User: The target is the bacterial sporulation protein YpeB PepSY1 and PepSY2 domain-containing protein.

Target sequence: MIGGHVVWYLYNREVGNLTIDINKAKQIGKDFLKSRGYPNMKESYYLETHGVATINYAYTEDGITYYTDLIKVKVALDNGEVVGFEGNGYLMNHAERNLGQPKLTEAEARQKVLRGENIKSSGLALIPTDYGTEILCYEFVGKLSGKDFLVYINANTGVEEQVLMIINSEEGTLTM

Starting nanobody, numbered sequentially: EVQLVESGGGLVQAGGSLRLSCVASGITFRSLMQAWYRQPPGNERDWVATIIMFFTEYADSVKGRFTVSRDNAKNTLYLQMNSLEPEDTATYYCWDELSKIWGQGTLVTVSS

Here is the predicted structure of the unmutated complex.
């Protein structure tokens, strides 16, 4: 199998006393990916269930985060063993892309953000649409009423593509 | 205030497919995380699938058969259910993490 496999037998392993924190688990997963031929992956979202961290990684290149090209790694938190790997998102979508230069600068895109004075950070991201296409966006992270939010502004048109409120739950945590 | 309305349930034969919809209204900001749960008759509500940002997660019992998706322009969450089994019989609920509300549910019955 090129680029990944499912290790569902490892799910049945009992997890002992937890000794690995989530930051260590993220690094273990990233190192595992590098060793298997997947360099340039950035952790983004994880959830923790029954002592196993399921960590989602997105491909990065030239300062762009590719939310279209995803890999999951499962790390047991008792000893750091990698107990799961799902590369299908990456395998199905990863390709060399010629995105070109954004038509808008970060500053021009920032002006499109409602409540833009609350922005804390920004970056470029390729996001999937609900219709199976890909859009290069500026990703702005901000805070409103004590909650973090994400705004995706089309880097070429200035159209606001998505606005999401960031919340943490017992089911998962974003690492933005 | 946010309201969630599920639809698309019904009676289907084993091996069949259904597509559930959950329409949200009253949202100023879109929740980062939405999920599907199901409650089999006489049992507790079980997690089925989650969509958060651009990521999806599935319960092991439905992985490979169910697909969660959403259409942000329509404020609609979907659950495509393929290869249905009698054990999938349940009332299916959508959940919005931001508003912390449930829909009223849609019944799916899978016959042998």
């Amino acid at each position: 199998m090129i680029g990944g496999h499912v290790v569902w037998y490892l799910y049945n392993r009992e997890v002992g006393n937890l000794t690995i924190d989530i930051n260590k688990a993220k690094q273990i997963g990233k190192d595992f990916l590098k060793s298997r031929g997947y360099p340039n992956m950035k952790e983004s979202y994880y959830l923790e269930t029954h002592g196993v961290a399921t960590i989602n990684y997105a491909y990065t290149e030239d300062g762009i985060t590719y939310y279209t090209d995803l890999i999951k790694v499962k790390v047991a938190l008792d000893n750091g063993e990698v107990v799961g790997f799902e590369g299908n998102g990456y395998l199905m979508n990863h390709a060399e892309r010629n995105l070109g230069q954004p038509k808008l600068t970060e500053a021009e895109a920032r002006q499109k953000v409602l409540r833009g004075e609350n922005i804390k950070s920004s970056g470029l991201a390729l996001i999937p649409t609900d219709y199976g296409t890909e859009i290069l966006c500026y990703e702005f992270v901000g805070k409103l009423s004590g909650k973090d939010f994400l705004v995706y502004i089309n880097a070429n048109t200035g159209v606001e593509e998505q606005v999401l409120m960031i919340i943490n739950s017992e089911e998962g945590t974003l690492t933005m | 205030e946010v309201q969630l309305v599920e639809s698309g349930g019904g009676l289907v034969q084993a091996g069949g497919s259904l597509r559930l919809s959950c329409v949200a209204s009253g949202i100023t900001f879109r929740s980062l995380m939405q999920a599907w749960y199901r409650q089999p008759p006489g049992n507790e509500r079980d997690w089925v699938a989650t969509i958060i940002m651009f990521f999806t997660e599935y319960a092991d019992s439905v992985k490979g058969r169910f697909t969660v998706s959403r259409d942000n322009a329509k404020n609609t969450l979907y659950l495509q259910m393929n290869s249905l089994e009698p054990e999938d019989t349940a009332t299916y609920y959508c959940w919005d993490e931001l508003s912390k509300i449930w829909g009223q549910g849609t019944l799916v019955t899978v016959s042998s």

Model: All structures here are computed, and each outcome comes from comparing predicted interfaces rather than from measurement.

User: What does F to Y at position 54 do in the nanobody's CDR2?

Model: It is predicted to impair binding. Tyrosine keeps phenylalanine's contacts with target Y67, I127, P128, Y152 and Q162, and hydrogen-bonds to Q162. However, binder R30 loses its backbone bond to target M165, a possible cost of accommodating the hydroxyl.

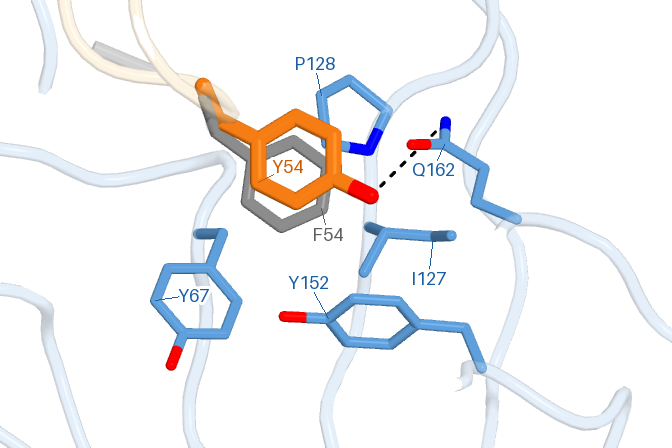
F to Y at position 54 beside target Y67, Y152 and Q162, with the old side chain gray, the new orange and target residues blue. Throughout, dashed lines are the polar contacts of just the one model drawn; the text follows the consensus of the predictions, so the two can differ.

User: And L to I at position 32, in CDR1?

Model: This is predicted to be harmless, without a gain, so the starting design remains the current lead. Both isomers touch target L164, M165, I166 and L174 and form a backbone bond with M165.

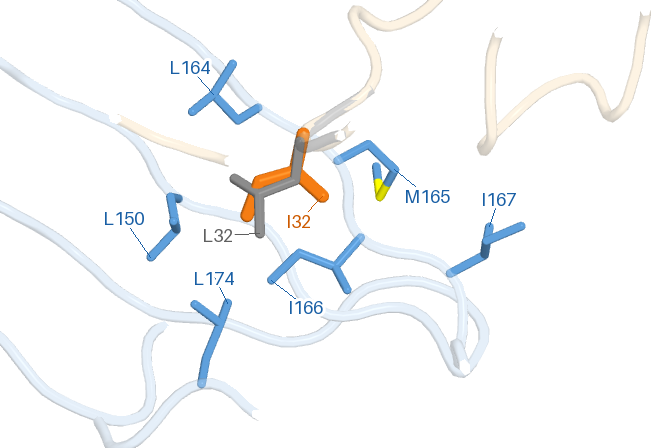
L to I at position 32, with target L164, M165, I166 and L174.

User: What about S to E at position 31 with F to R at position 55?

Model: The pair is predicted to be severely damaging, and no reliable complex emerges. Binder S31 only grazes the target, whereas F55 in CDR2 lies against target S44, Y45, N56, Y67 and L70. A charge may suit that partly aromatic patch poorly, but neither edit is isolated.

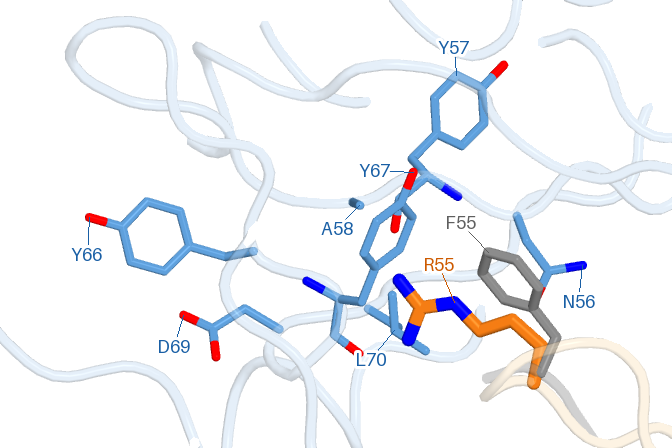
F to R at position 55, overlaid on the earlier pose, near target N56, Y67 and L70.

User: How does F to N at position 55 fare alone?

Model: It is predicted to be harmful. Asparagine hydrogen-bonds to target Y45 and still touches L70, but gives up S44, N56 and Y67. A polar bond apparently cannot replace the ring's broad coverage.

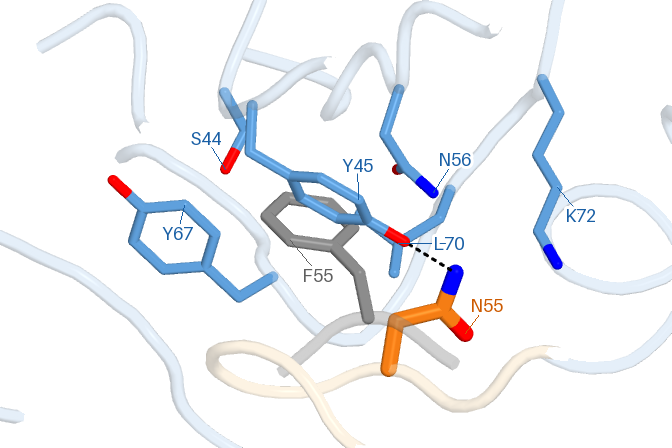
F to N at position 55, with target S44, Y45, N56, Y67 and L70.

User: Does M to H at position 33, in CDR1, matter?

Model: It is predicted to be tolerated, leaving the current lead in place. Methionine just brushes target S169 and histidine makes no lasting contact, so little seems at stake in this design.

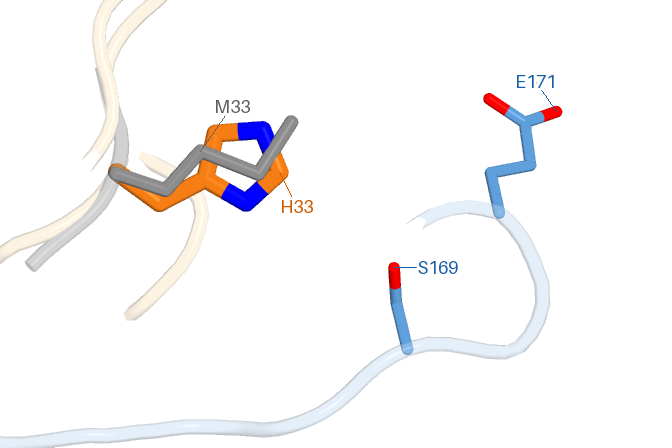
M to H at position 33, near target S169 and E171.

User: Next round: F to I at position 54?

Model: This is predicted to impair binding greatly, leaving no dependable pose. Isoleucine is hydrophobic too, but its short, branched shape probably cannot fill the ring's place among target Y67, I127, P128 and Y152.

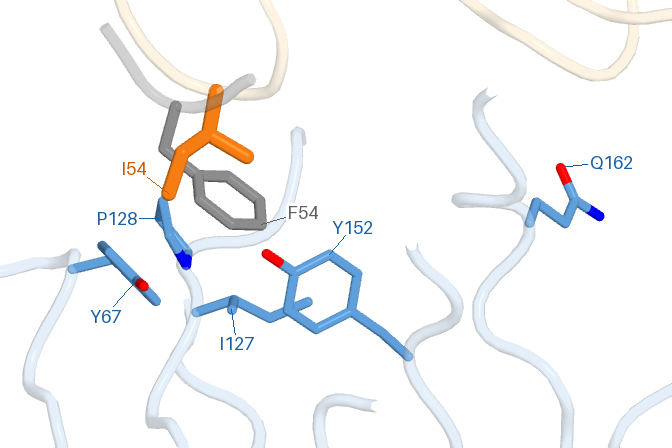
F to I at position 54, with target Y67, I127, P128 and Y152.

User: And L to A at position 32?

Model: That is predicted to improve binding, and it becomes the current lead. Alanine sheds contacts with target L164 and L174 but keeps I166 and the backbone bond to M165, while binder L98 reaches target K147. Less bulk may let CDR1 settle against the target strand.

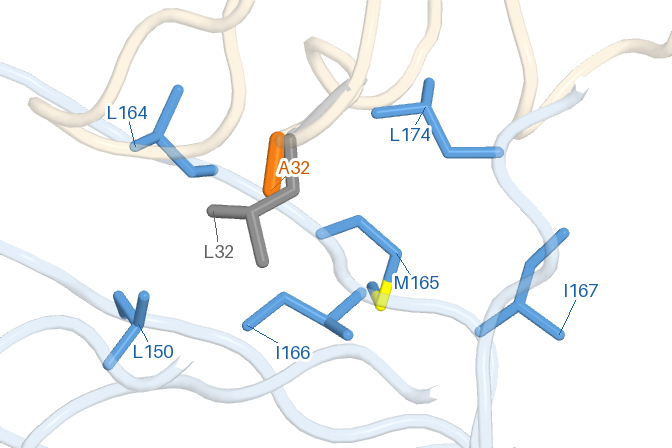
L to A at position 32, with target L164, M165, I166 and L174.

User: What of F to Y at position 54 with A to G at position 59?

Model: Together they are predicted to be harmful. Tyrosine again hydrogen-bonds to target Q162, while binder N72 loses its own bond to that residue, suggesting competition. Position 59 in CDR2 makes no stable contact either way.

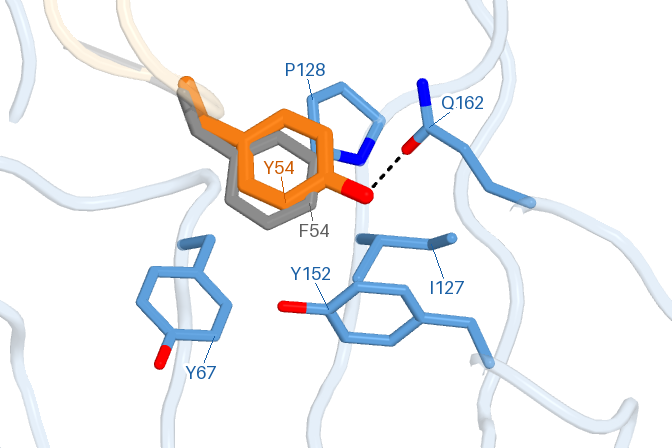
F to Y at position 54, with target Y67, Y152 and Q162.

User: How about A to M at position 32 with F to W at position 54?

Model: This combination is predicted to be damaging. Methionine adds target I167 and L174, but tryptophan drops Q162, and binder L98 loses target K147 and I167. Either larger side chain could be crowding the interface.

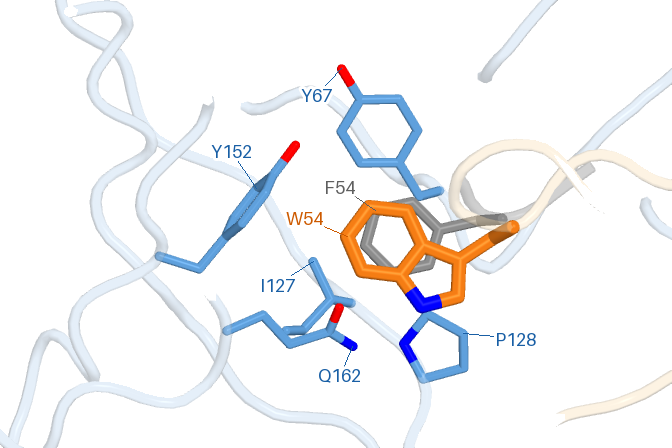
F to W at position 54, with target Y67, I127, P128 and Y152.

User: And F to N at position 54?

Model: It is predicted to be very harmful, with no credible binding arrangement. A small polar amide is probably a poor match for the largely hydrophobic pocket around target I127 and P128.

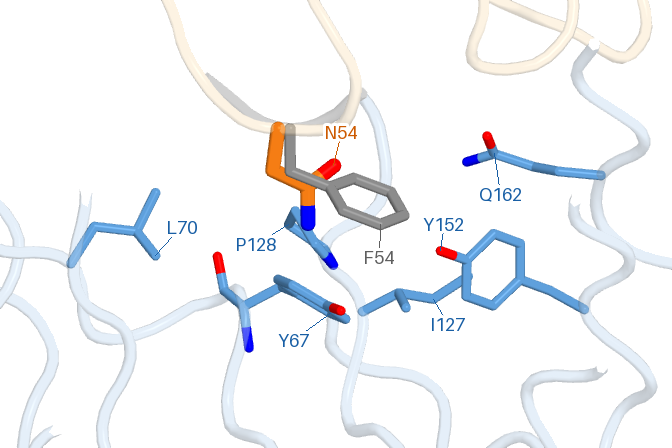
F to N at position 54, overlaid on the earlier pose, near target Y67, I127, P128 and Y152.

User: What happens with A to Y at position 32?

Model: The edit is predicted to impair binding. Tyrosine loses alanine's contact with target I166, and the backbone bonds to M165 from binder positions 30 and 32 give way to one from S31. The ring seems too bulky to preserve the original pairing.

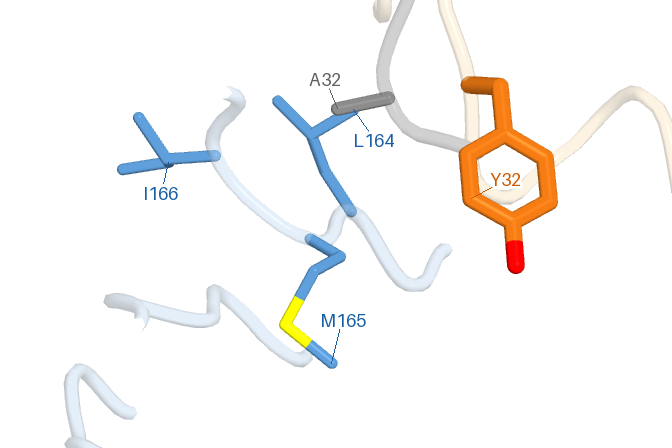
A to Y at position 32, with target L164, M165 and I166.

User: What about F to M at position 54?

Model: Methionine is predicted to be damaging. It retains target Y67, I127 and P128 but not Y152 or Q162. The nanobody shifts, and binder R30 and A32 lose their backbone bonds to target M165, suggesting that the ring helps position the whole binder.

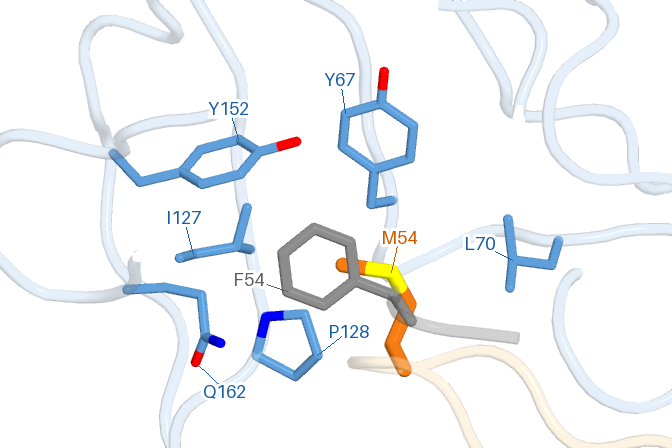
F to M at position 54, with target Y67, I127, P128 and Y152.

User: And F to H at position 29, in CDR1?

Model: This is predicted to be advantageous and joins A32 in the current lead. Histidine keeps target M165 but leaves L144, and binder F54 loses target Q162. In CDR3, binder E97 gains a hydrogen bond to the backbone of target I167, which may explain the benefit better than the local contacts do.

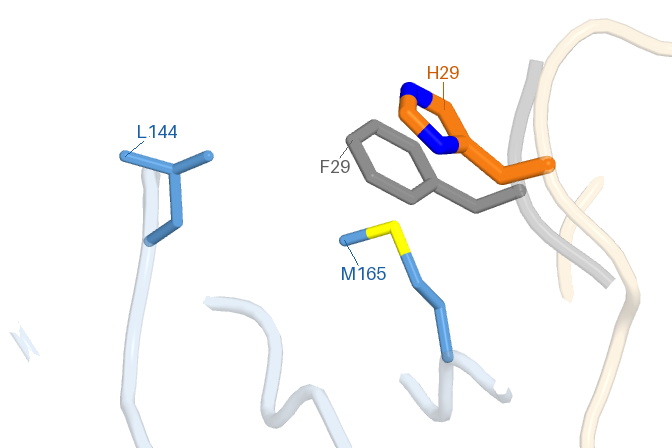
F to H at position 29, with target L144 and M165.

User: What do M to L at position 53 and K to D at position 100 do together?

Model: They are predicted to be helpful, and both enter the current lead. In CDR2, leucine keeps target L150 and trades Y67 for Y45 and Y152, perhaps a snugger hydrophobic fit. In CDR3, lysine skims target I167 and N168, while aspartate has no persistent contact. The credit cannot be divided.

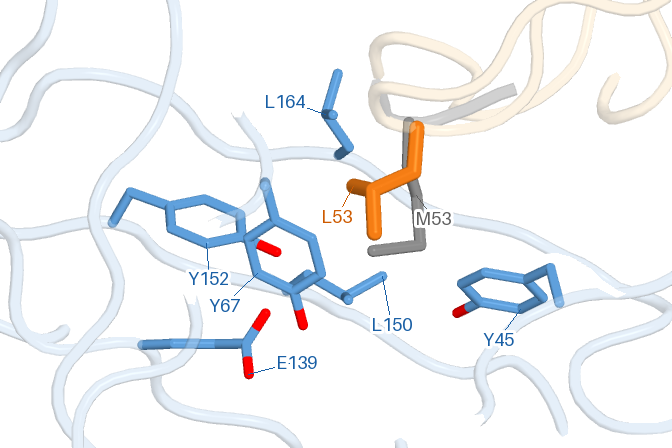
M to L at position 53, with target Y45, Y67, L150 and Y152.

User: How about E to D at position 57 with E to A at position 97?

Model: The pair is predicted to impair binding. The shorter aspartate in CDR2 keeps the salt bridge to target K72 but loses the hydrogen bond to N56. Alanine forfeits binder E97's bonds to the backbone of target I167 and N168. Either loss could matter.

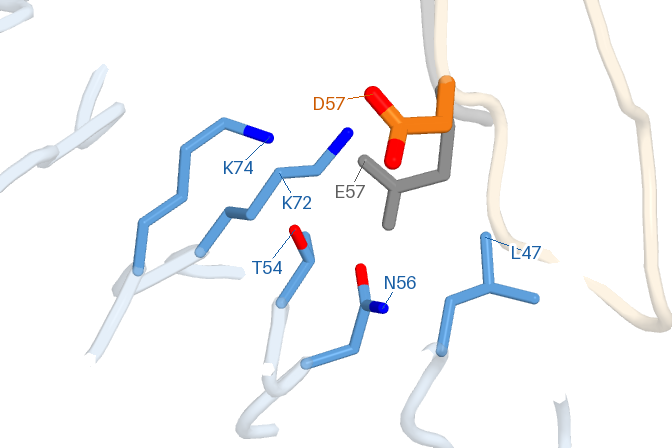
E to D at position 57, with target L47, N56 and K72.

User: And A to L at position 32 with M to Q at position 33?

Model: These are predicted to be highly damaging. Leucine keeps the backbone bond to target M165 but loses L164. In the current lead, binder M33 rests against target I166 and L174, and glutamine abandons both. Added bulk and lost hydrophobic contact may each contribute.

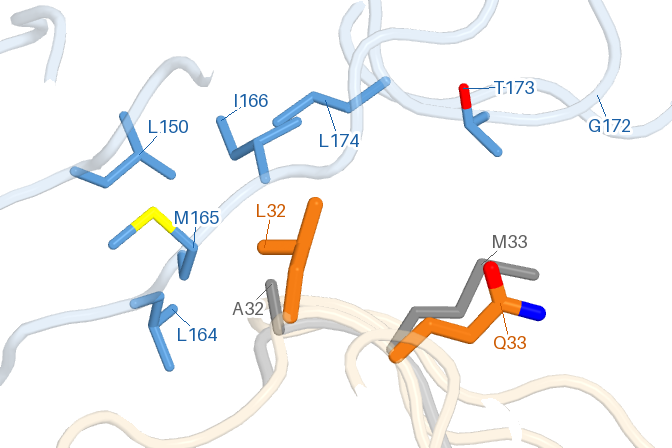
A to L at position 32 and M to Q at position 33, with target L164, M165, I166 and L174.

User: What about A to G at position 32 with L to A at position 53?

Model: This is predicted to impair binding sharply. The pose moves, and binder positions 30 and 32 lose their backbone bonds to target M165. Alanine at 53 exchanges target Y45, L150 and Y152 for L164. Glycine's flexibility or the space vacated by leucine could be responsible.

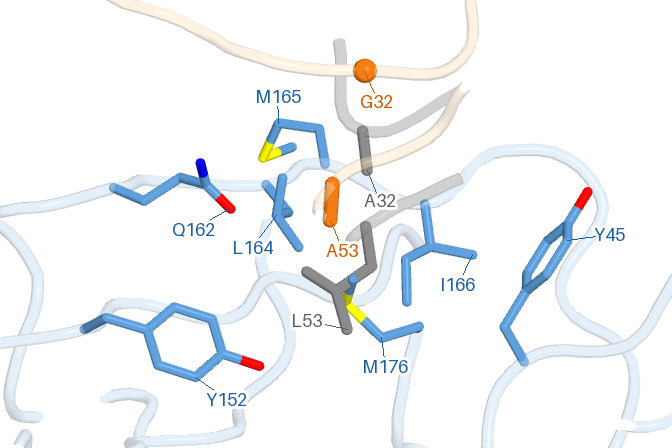
L to A at position 53 and A to G at position 32, with target Y45, Y152, L164 and M165.

User: Which design comes out best, and what does this target want?

Model: The current lead, carrying H29, A32, L53 and D100, is predicted to bind far better than the start, with a confidently modelled interface.

Final sequence: EVQLVESGGGLVQAGGSLRLSCVASGITHRSAMQAWYRQPPGNERDWVATIILFFTEYADSVKGRFTVSRDNAKNTLYLQMNSLEPEDTATYYCWDELSDIWGQGTLVTVSS

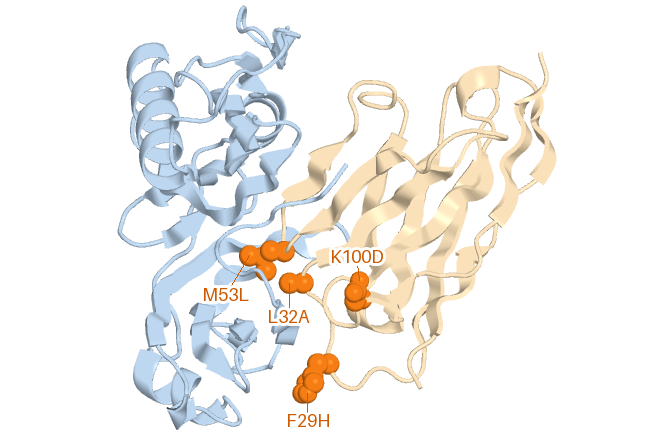
The final complex, with the target pale blue, the binder pale orange and side chains differing from the start as orange spheres.

The predictions favor a hydrophobic CDR2: binder F54 among target Y67, I127, P128 and Y152, F55 across Y45, Y67 and L70, and probably L53 against L150 and Y152. In CDR1 they favor histidine at 29 and a small alanine at 32, with the backbones of binder R30 and A32 bonded to target M165.

On evidence from paired edits, they also favor keeping binder M33 against target I166 and L174, E57 reaching target N56 and K72, and E97 bonding to the backbone of target I167 and N168. They disfavor replacing the phenylalanine at 54 or 55, even to gain a hydrogen bond, and placing a bulky side chain at 32.